# Shaping a nanobody against a DUF4065 protein

The starting design is a 117-residue nanobody modelled against the helices, strands and loops of a DUF4065 domain-containing protein from Thermoprotei. All structures here are computed, and every verdict on binding is a prediction from a score for the modelled interface, not a measurement.

Target sequence: MSLISLEKLIGYIVSRLGCVHPYRVSRILMLISWRFKEVYNKDLVCFTVEGFEAGYYIPEVSDVIKEGVKKDSCYKRDEVRRCAYYTCGSVDIEDVSIKKIVDSVIEQTKDLGDTDLNRLVIKDPRYNDVLKRKNICT

Starting nanobody: QVQLQESGGGLVEAGGSLRLSCLGSGLFSDINAMGWFRQAPGKEREFVASIFGSDGDTNYADSVKGRFTISRDNAKNTVYLQMSSLKPEDTAVYYCAGITSDDKLVWGQGTQVTVSS

Numbering runs sequentially along each chain and follows no antibody scheme. Residues belong to the binder unless marked as the target's.

CDR1 meets target R82 through L27 and D30. In CDR2, F52 lies against target A54, T115, R119 and I122, while D57 pairs with target R119 and K123. CDR3 sets I99 among the target's aromatic Y23, F52 and Y56, and framework residues F37 and F47 rest on target F52 and E53.

Each mutant is made from, and compared with, the best design so far, called the reference.

## Mutant 1

Q: What do A33->V, S50->V and D103->A do?

A: The mutant is far inferior by the score. In the reference, A33 touches target A54, S50 touches target F52, and D103 bonds to target S26, R27 and I58. Alanine cannot make those side-chain bonds, but the mutant has no reliable pose to show which change matters.

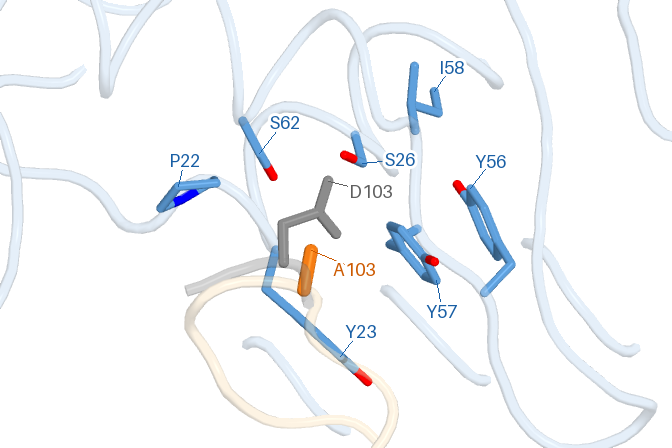
D103->A near target Y23, S26 and I58, with the old side chain gray, the new one orange and target residues blue. Only one of the repeated predictions is pictured each time, with dashes for its possible hydrogen bonds; the text goes by what most predictions agree on, which may be fewer bonds.

## Mutant 2

Q: How do N32->D, S50->T and I99->L fare?

A: By the score, they are far inferior. N32 only grazes the target, whereas S50 and I99 both lean on target F52. Leucine branches differently from isoleucine and may fit the aromatic patch less well, though the new contacts cannot be modelled with confidence.

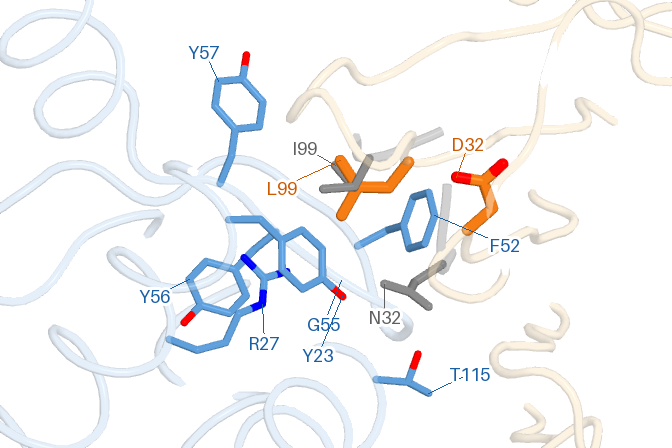
I99->L and N32->D near target Y23, F52, Y56 and T115.

## Mutant 3

Q: What about N32->H, S50->N and I99->V at the same positions?

A: This combination is inferior by the score. Valine offers less hydrocarbon to the target rings that I99 covers, which might contribute. With no dependable pose, the other two changes remain equally suspect.

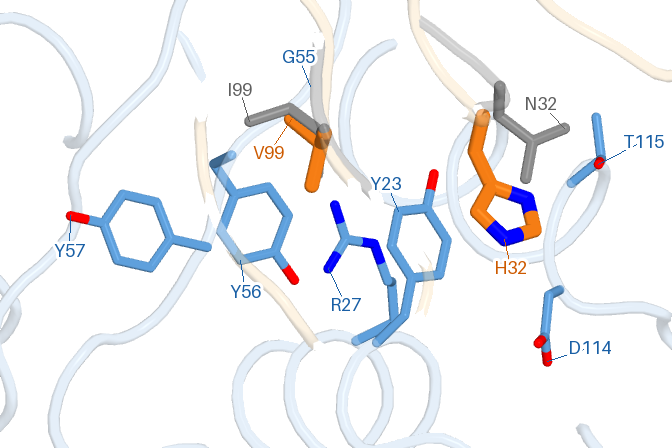
I99->V and N32->H near target Y23, Y56 and T115.

## Mutant 4

Q: What follows from S29->L, D30->S and F52->Y?

A: The score rates the mutant far inferior. S29 has no lasting contact to lose, but serine at 30 removes the charge that pairs with target R82. Tyrosine adds a hydroxyl to the ring lying against target T115 and R119. The mutant's placement is uncertain, so the cause stays open.

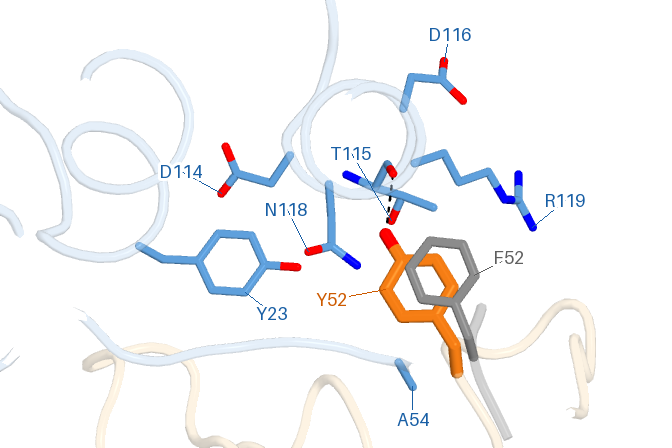
F52->Y near target A54, T115 and R119.

## Mutant 5

Q: What does K104->Y do alone?

A: It is superior by the score and enters the reference. In CDR3, K104 holds a positive charge close to target K66, while the neutral tyrosine merely brushes target Y57. The gain therefore probably comes more from relieving repulsion than from new packing.

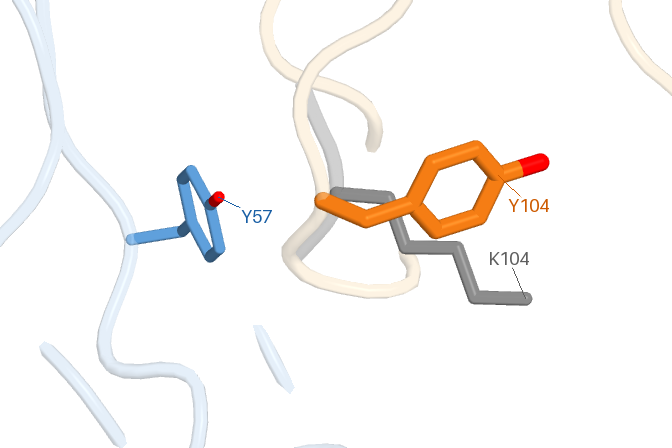
K104->Y beside target Y57.

## Mutant 6

Q: How does F52->Q in CDR2 compare?

A: It is about level by the score and is not kept. Glutamine gives up the ring's contacts with target A54, R119 and I122, stays against target T115, and hydrogen-bonds to target N118. Salt bridges from D57 to target K123 and from D102 to target R82 also disappear. The new polar contact may offset these losses.

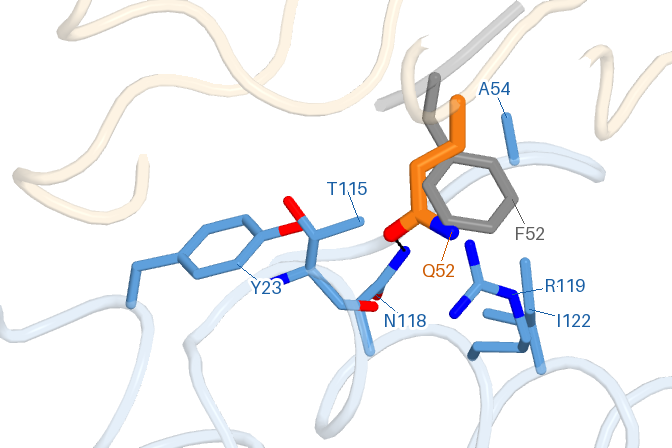
F52->Q near target T115, N118, R119 and I122.

## Mutant 7

Q: What happens with D57->H, D102->P and D103->E?

A: The result is far inferior by the score. All three aspartates pair with basic target residues, including R119, R77 and R27 respectively. Two negative charges go, the third sits on a longer arm, and proline restricts the CDR3 backbone. Any of these could matter, and no trustworthy pose separates them.

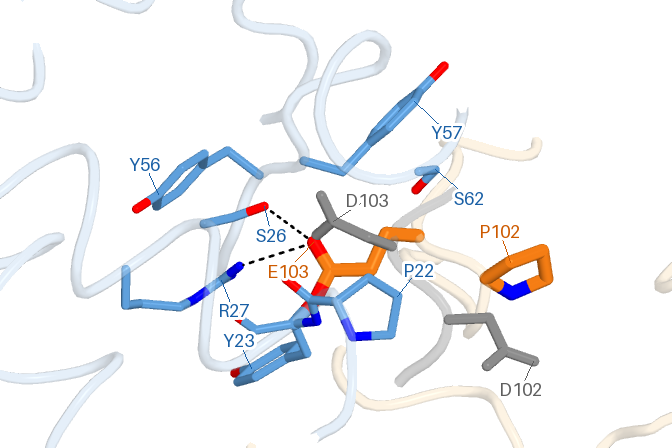
D103->E and D102->P near target S26, R27 and S62.

## Mutant 8

Q: What comes of S101->L, D103->G and L105->W in CDR3?

A: The mutant is superior by the score, and all three changes carry forward. L101 keeps the backbone hydrogen bond to target Y23 and now also packs against that residue. W105 extends leucine's contact with target Y57 to target G51 and F52. G103 surrenders the aspartate's side-chain bonds but retains a backbone bond to target S62. Broader packing on aromatic residues plausibly outweighs the lost polar contacts, although no change is isolated.

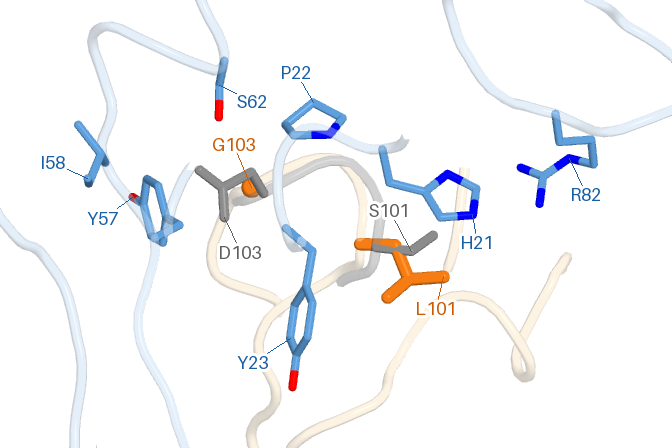
D103->G and S101->L near target H21, Y23 and S62.

## Mutant 9

Q: Where do L27->Y, A33->S and F52->Q lead?

A: They give a design superior by the score, which becomes the reference. Y27 lies on target R82, as leucine does. S33 preserves alanine's packing and adds hydrogen bonds to target Y23 and the backbone of target A54. Q52 trades ring packing for bonds to target N118 and the backbone of target T115. Since F52->Q alone makes little difference in mutant 6, the gain may depend on its companions or the altered background.

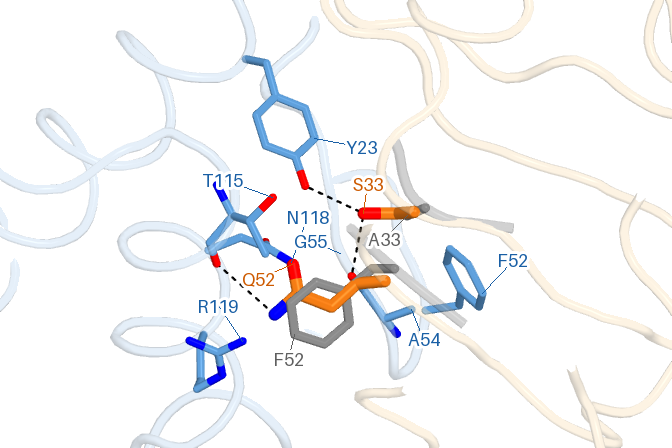
F52->Q and A33->S near target Y23, A54, T115 and N118.

## Mutant 10

Q: What if Q52->F, L101->S and Y104->K restore three starting residues?

A: By the score, this is far inferior. Phenylalanine regains target R119 and I122 but lacks glutamine's hydrogen bonds, and S101 stops packing against target Y23. K104, like the tyrosine, only skims target Y57. N32 also loses its bonds to target Y23 and T115, so the cost may be spread across the loops.

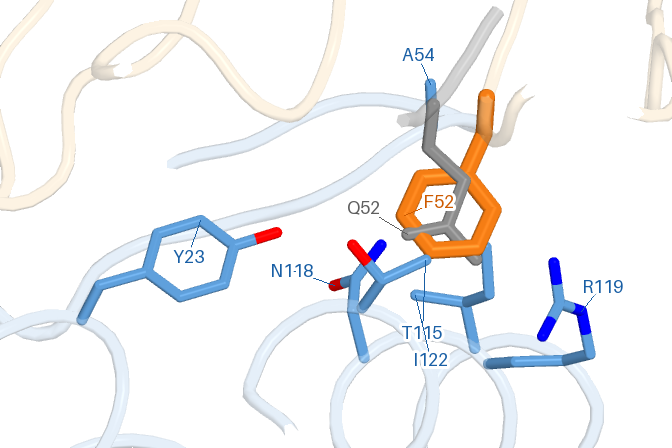
Q52->F near target T115, N118, R119 and I122.

## Mutant 11

Q: How do Q52->Y, Y104->T and W105->R perform?

A: They are inferior by the score. Y52 hydrogen-bonds to target R119 in place of target T115 and N118, while position 104 stays peripheral. R105 bonds to the backbone of target G51 but leaves target F52, as do S33 and F47. Uncovering that ring is a plausible cost.

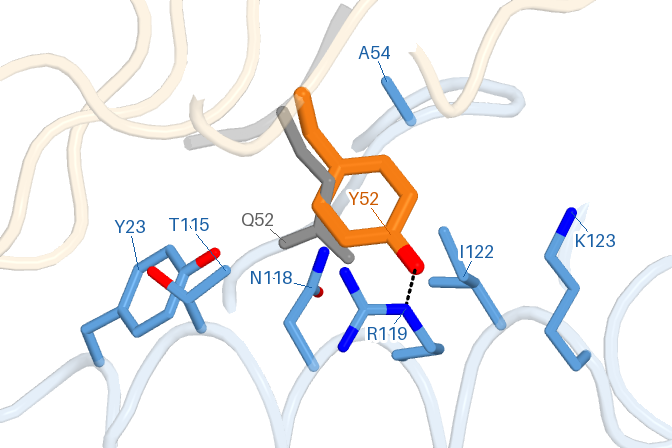
Q52->Y near target A54, T115, R119 and I122.

## Mutant 12

Q: What is the effect of S33->D, D57->F and I99->M?

A: The score places this mutant as far inferior. D33 still bonds to target Y23 but loses target F52 and A54, and M99 also loses target F52. F57 replaces the salt bridge to target R119 with packing. Poorer charge pairing and reduced cover of the target's ring could both contribute.

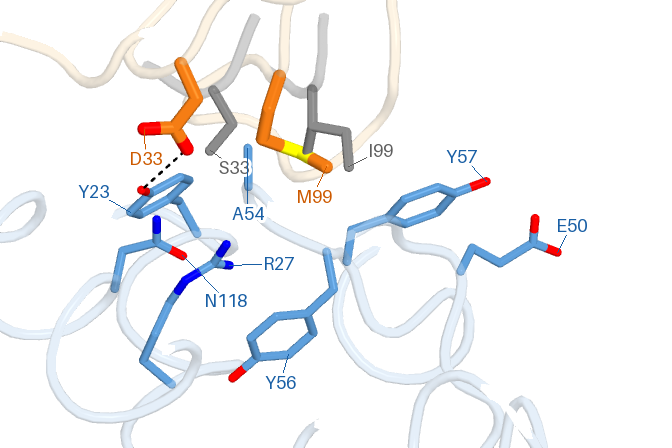
I99->M and S33->D near target Y23, A54, Y56 and Y57.

## Mutant 13

Q: What do Y27->L, L101->F and W105->L bring?

A: The design is inferior by the score. L27 still meets target R82, and F101 adds contact with target D114. However, L105 keeps only target F52 of tryptophan's partners, and S33 and F47 slip off that ring. The smaller side chain at 105 may be the weak point.

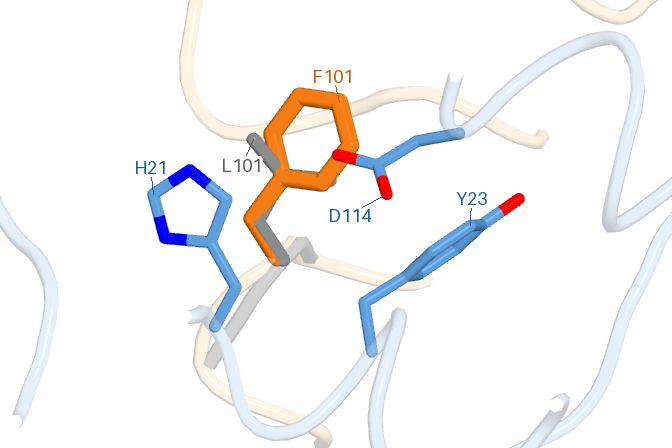
L101->F near target H21, Y23 and D114.

## Mutant 14

Q: How do N32->I, I51->Y and Q52->H compare?

A: They roughly tie by the score, so the reference stands. I32 rests on target Y23 without asparagine's hydrogen bonds, and position 51 hardly reaches target A54 either way. H52 preserves the bonds to target N118 and the backbone of target T115, suggesting that histidine can fill glutamine's polar role.

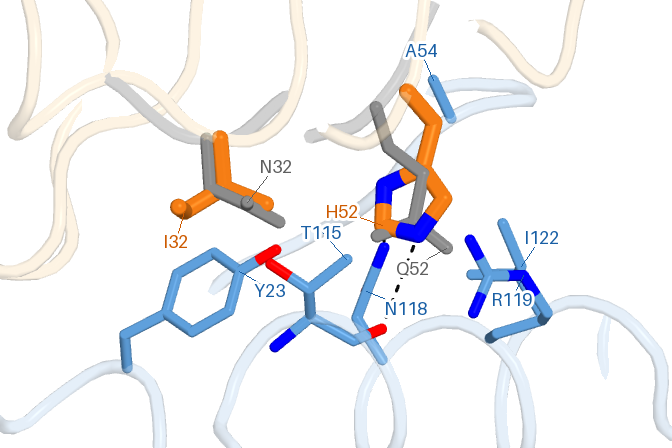
Q52->H and N32->I near target Y23, T115 and N118.

## Mutant 15

Q: What results from N32->Q, S50->Q and W105->S?

A: This set is inferior by the score. Q32 loses the bonds to target Y23 and T115. Q50 gains a bond to the backbone of target A54 but leaves target F52, and the small S105 scarcely reaches the target. S33 and F47 again lose target F52, hinting that tryptophan supports the surrounding packing.

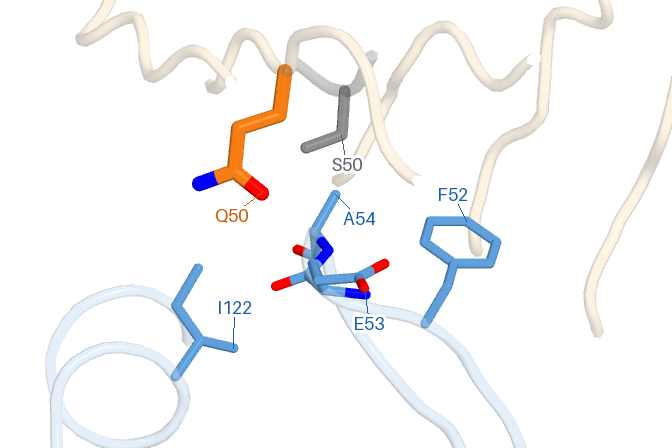
S50->Q near target F52, E53 and A54.

## Mutant 16

Q: What about S29->F, S33->D and G35->L in CDR1?

A: Together they are far inferior by the score. Position 29 still finds no stable partner, and position 35 shifts its faint contact from target F52 to target A54. D33 again loses serine's packing on both and its backbone bond to target A54. A larger, charged group seems poorly suited there, though L35 may share the blame.

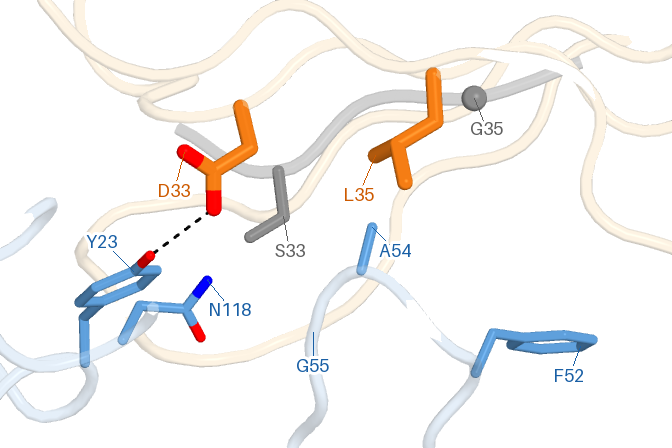
S33->D and G35->L near target Y23, F52 and A54.

## Mutant 17

Q: How does the design respond to S33->G, D57->L and G103->R?

A: It comes out far inferior by the score. G33 loses serine's hydrogen bonds, and L57 loses the salt bridge to target R119. Where glycine bonds to target S62, R103 instead pairs with target D114, and the binder shifts position. The new salt bridge apparently cannot make up for the lost anchors.

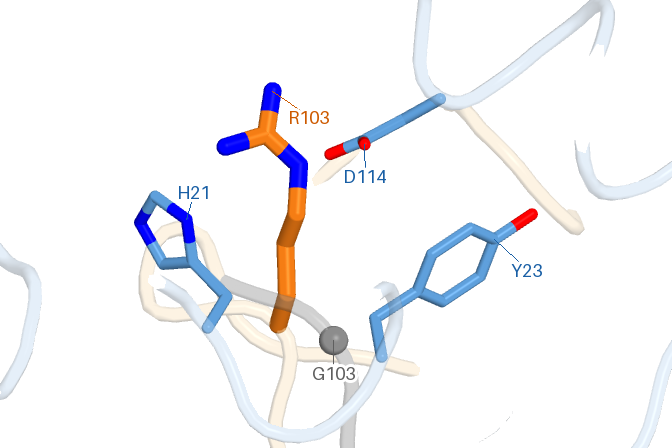
G103->R near target H21, Y23 and D114, with the old binder laid onto the new pose.

## Mutant 18

Q: What does N59->Y in CDR2 do alone?

A: It is inferior by the score. Asparagine just grazes target E53, whereas tyrosine presses against target E53 and I122. Meanwhile, S50 loses target A54, and D55 approaches the like-charged target D116. These indirect effects may cost more than the added packing returns.

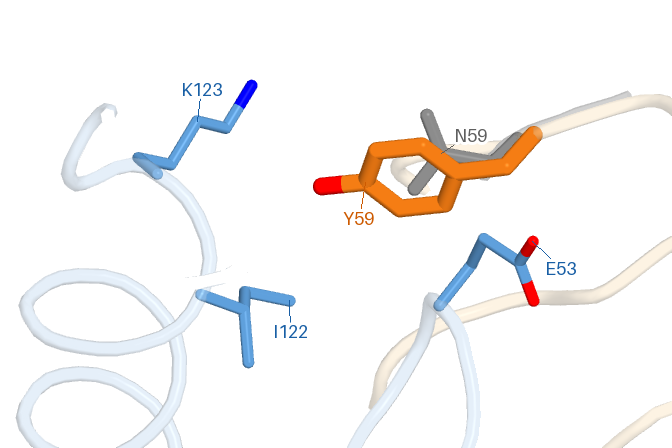
N59->Y near target E53, I122 and K123.

## The resulting design

Mutant 9 is the best overall, far superior to the start by the score and with a confidently predicted interface. It carries L27->Y, A33->S, F52->Q, S101->L, D103->G, K104->Y and L105->W.

Final nanobody: QVQLQESGGGLVEAGGSLRLSCLGSGYFSDINSMGWFRQAPGKEREFVASIQGSDGDTNYADSVKGRFTISRDNAKNTVYLQMSSLKPEDTAVYYCAGITLDGYWVWGQGTQVTVSS

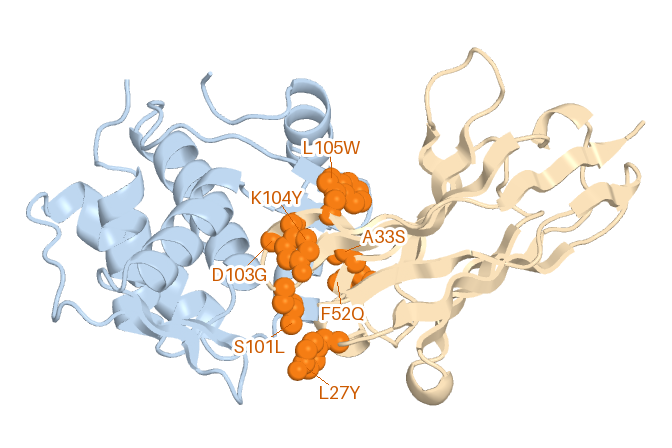
The whole final complex, with the target pale blue, the binder pale orange and side chains that differ from the start as orange spheres.

## What this target wants

The predictions favor hydrophobic cover for target Y23, F52, Y56 and Y57, supplied by I99, L101 and W105 with help from framework F37 and F47. A broad aromatic side chain appears best at 105. The CDR3 backbone adds hydrogen bonds to target Y23 and S62, and glycine suffices at 103.

Around this core, they favor a small hydrogen-bonding serine at 33 and a polar residue at 52, glutamine or possibly histidine, that reaches target T115 and N118. Phenylalanine does about as well at 52 in the only isolated comparison. Aspartates at 30, 57 and 102 complement target R82, R119 and R77.

The clearest things to avoid, from single changes, are lysine at 104 near target K66 and a bulky tyrosine at 59. Combined changes argue less directly against aspartate at 33, replacing I99 or W105, and removing the acids at 30, 57 and 102. Added contact seems to help predicted binding most when the aromatic core stays covered and like charges stay apart.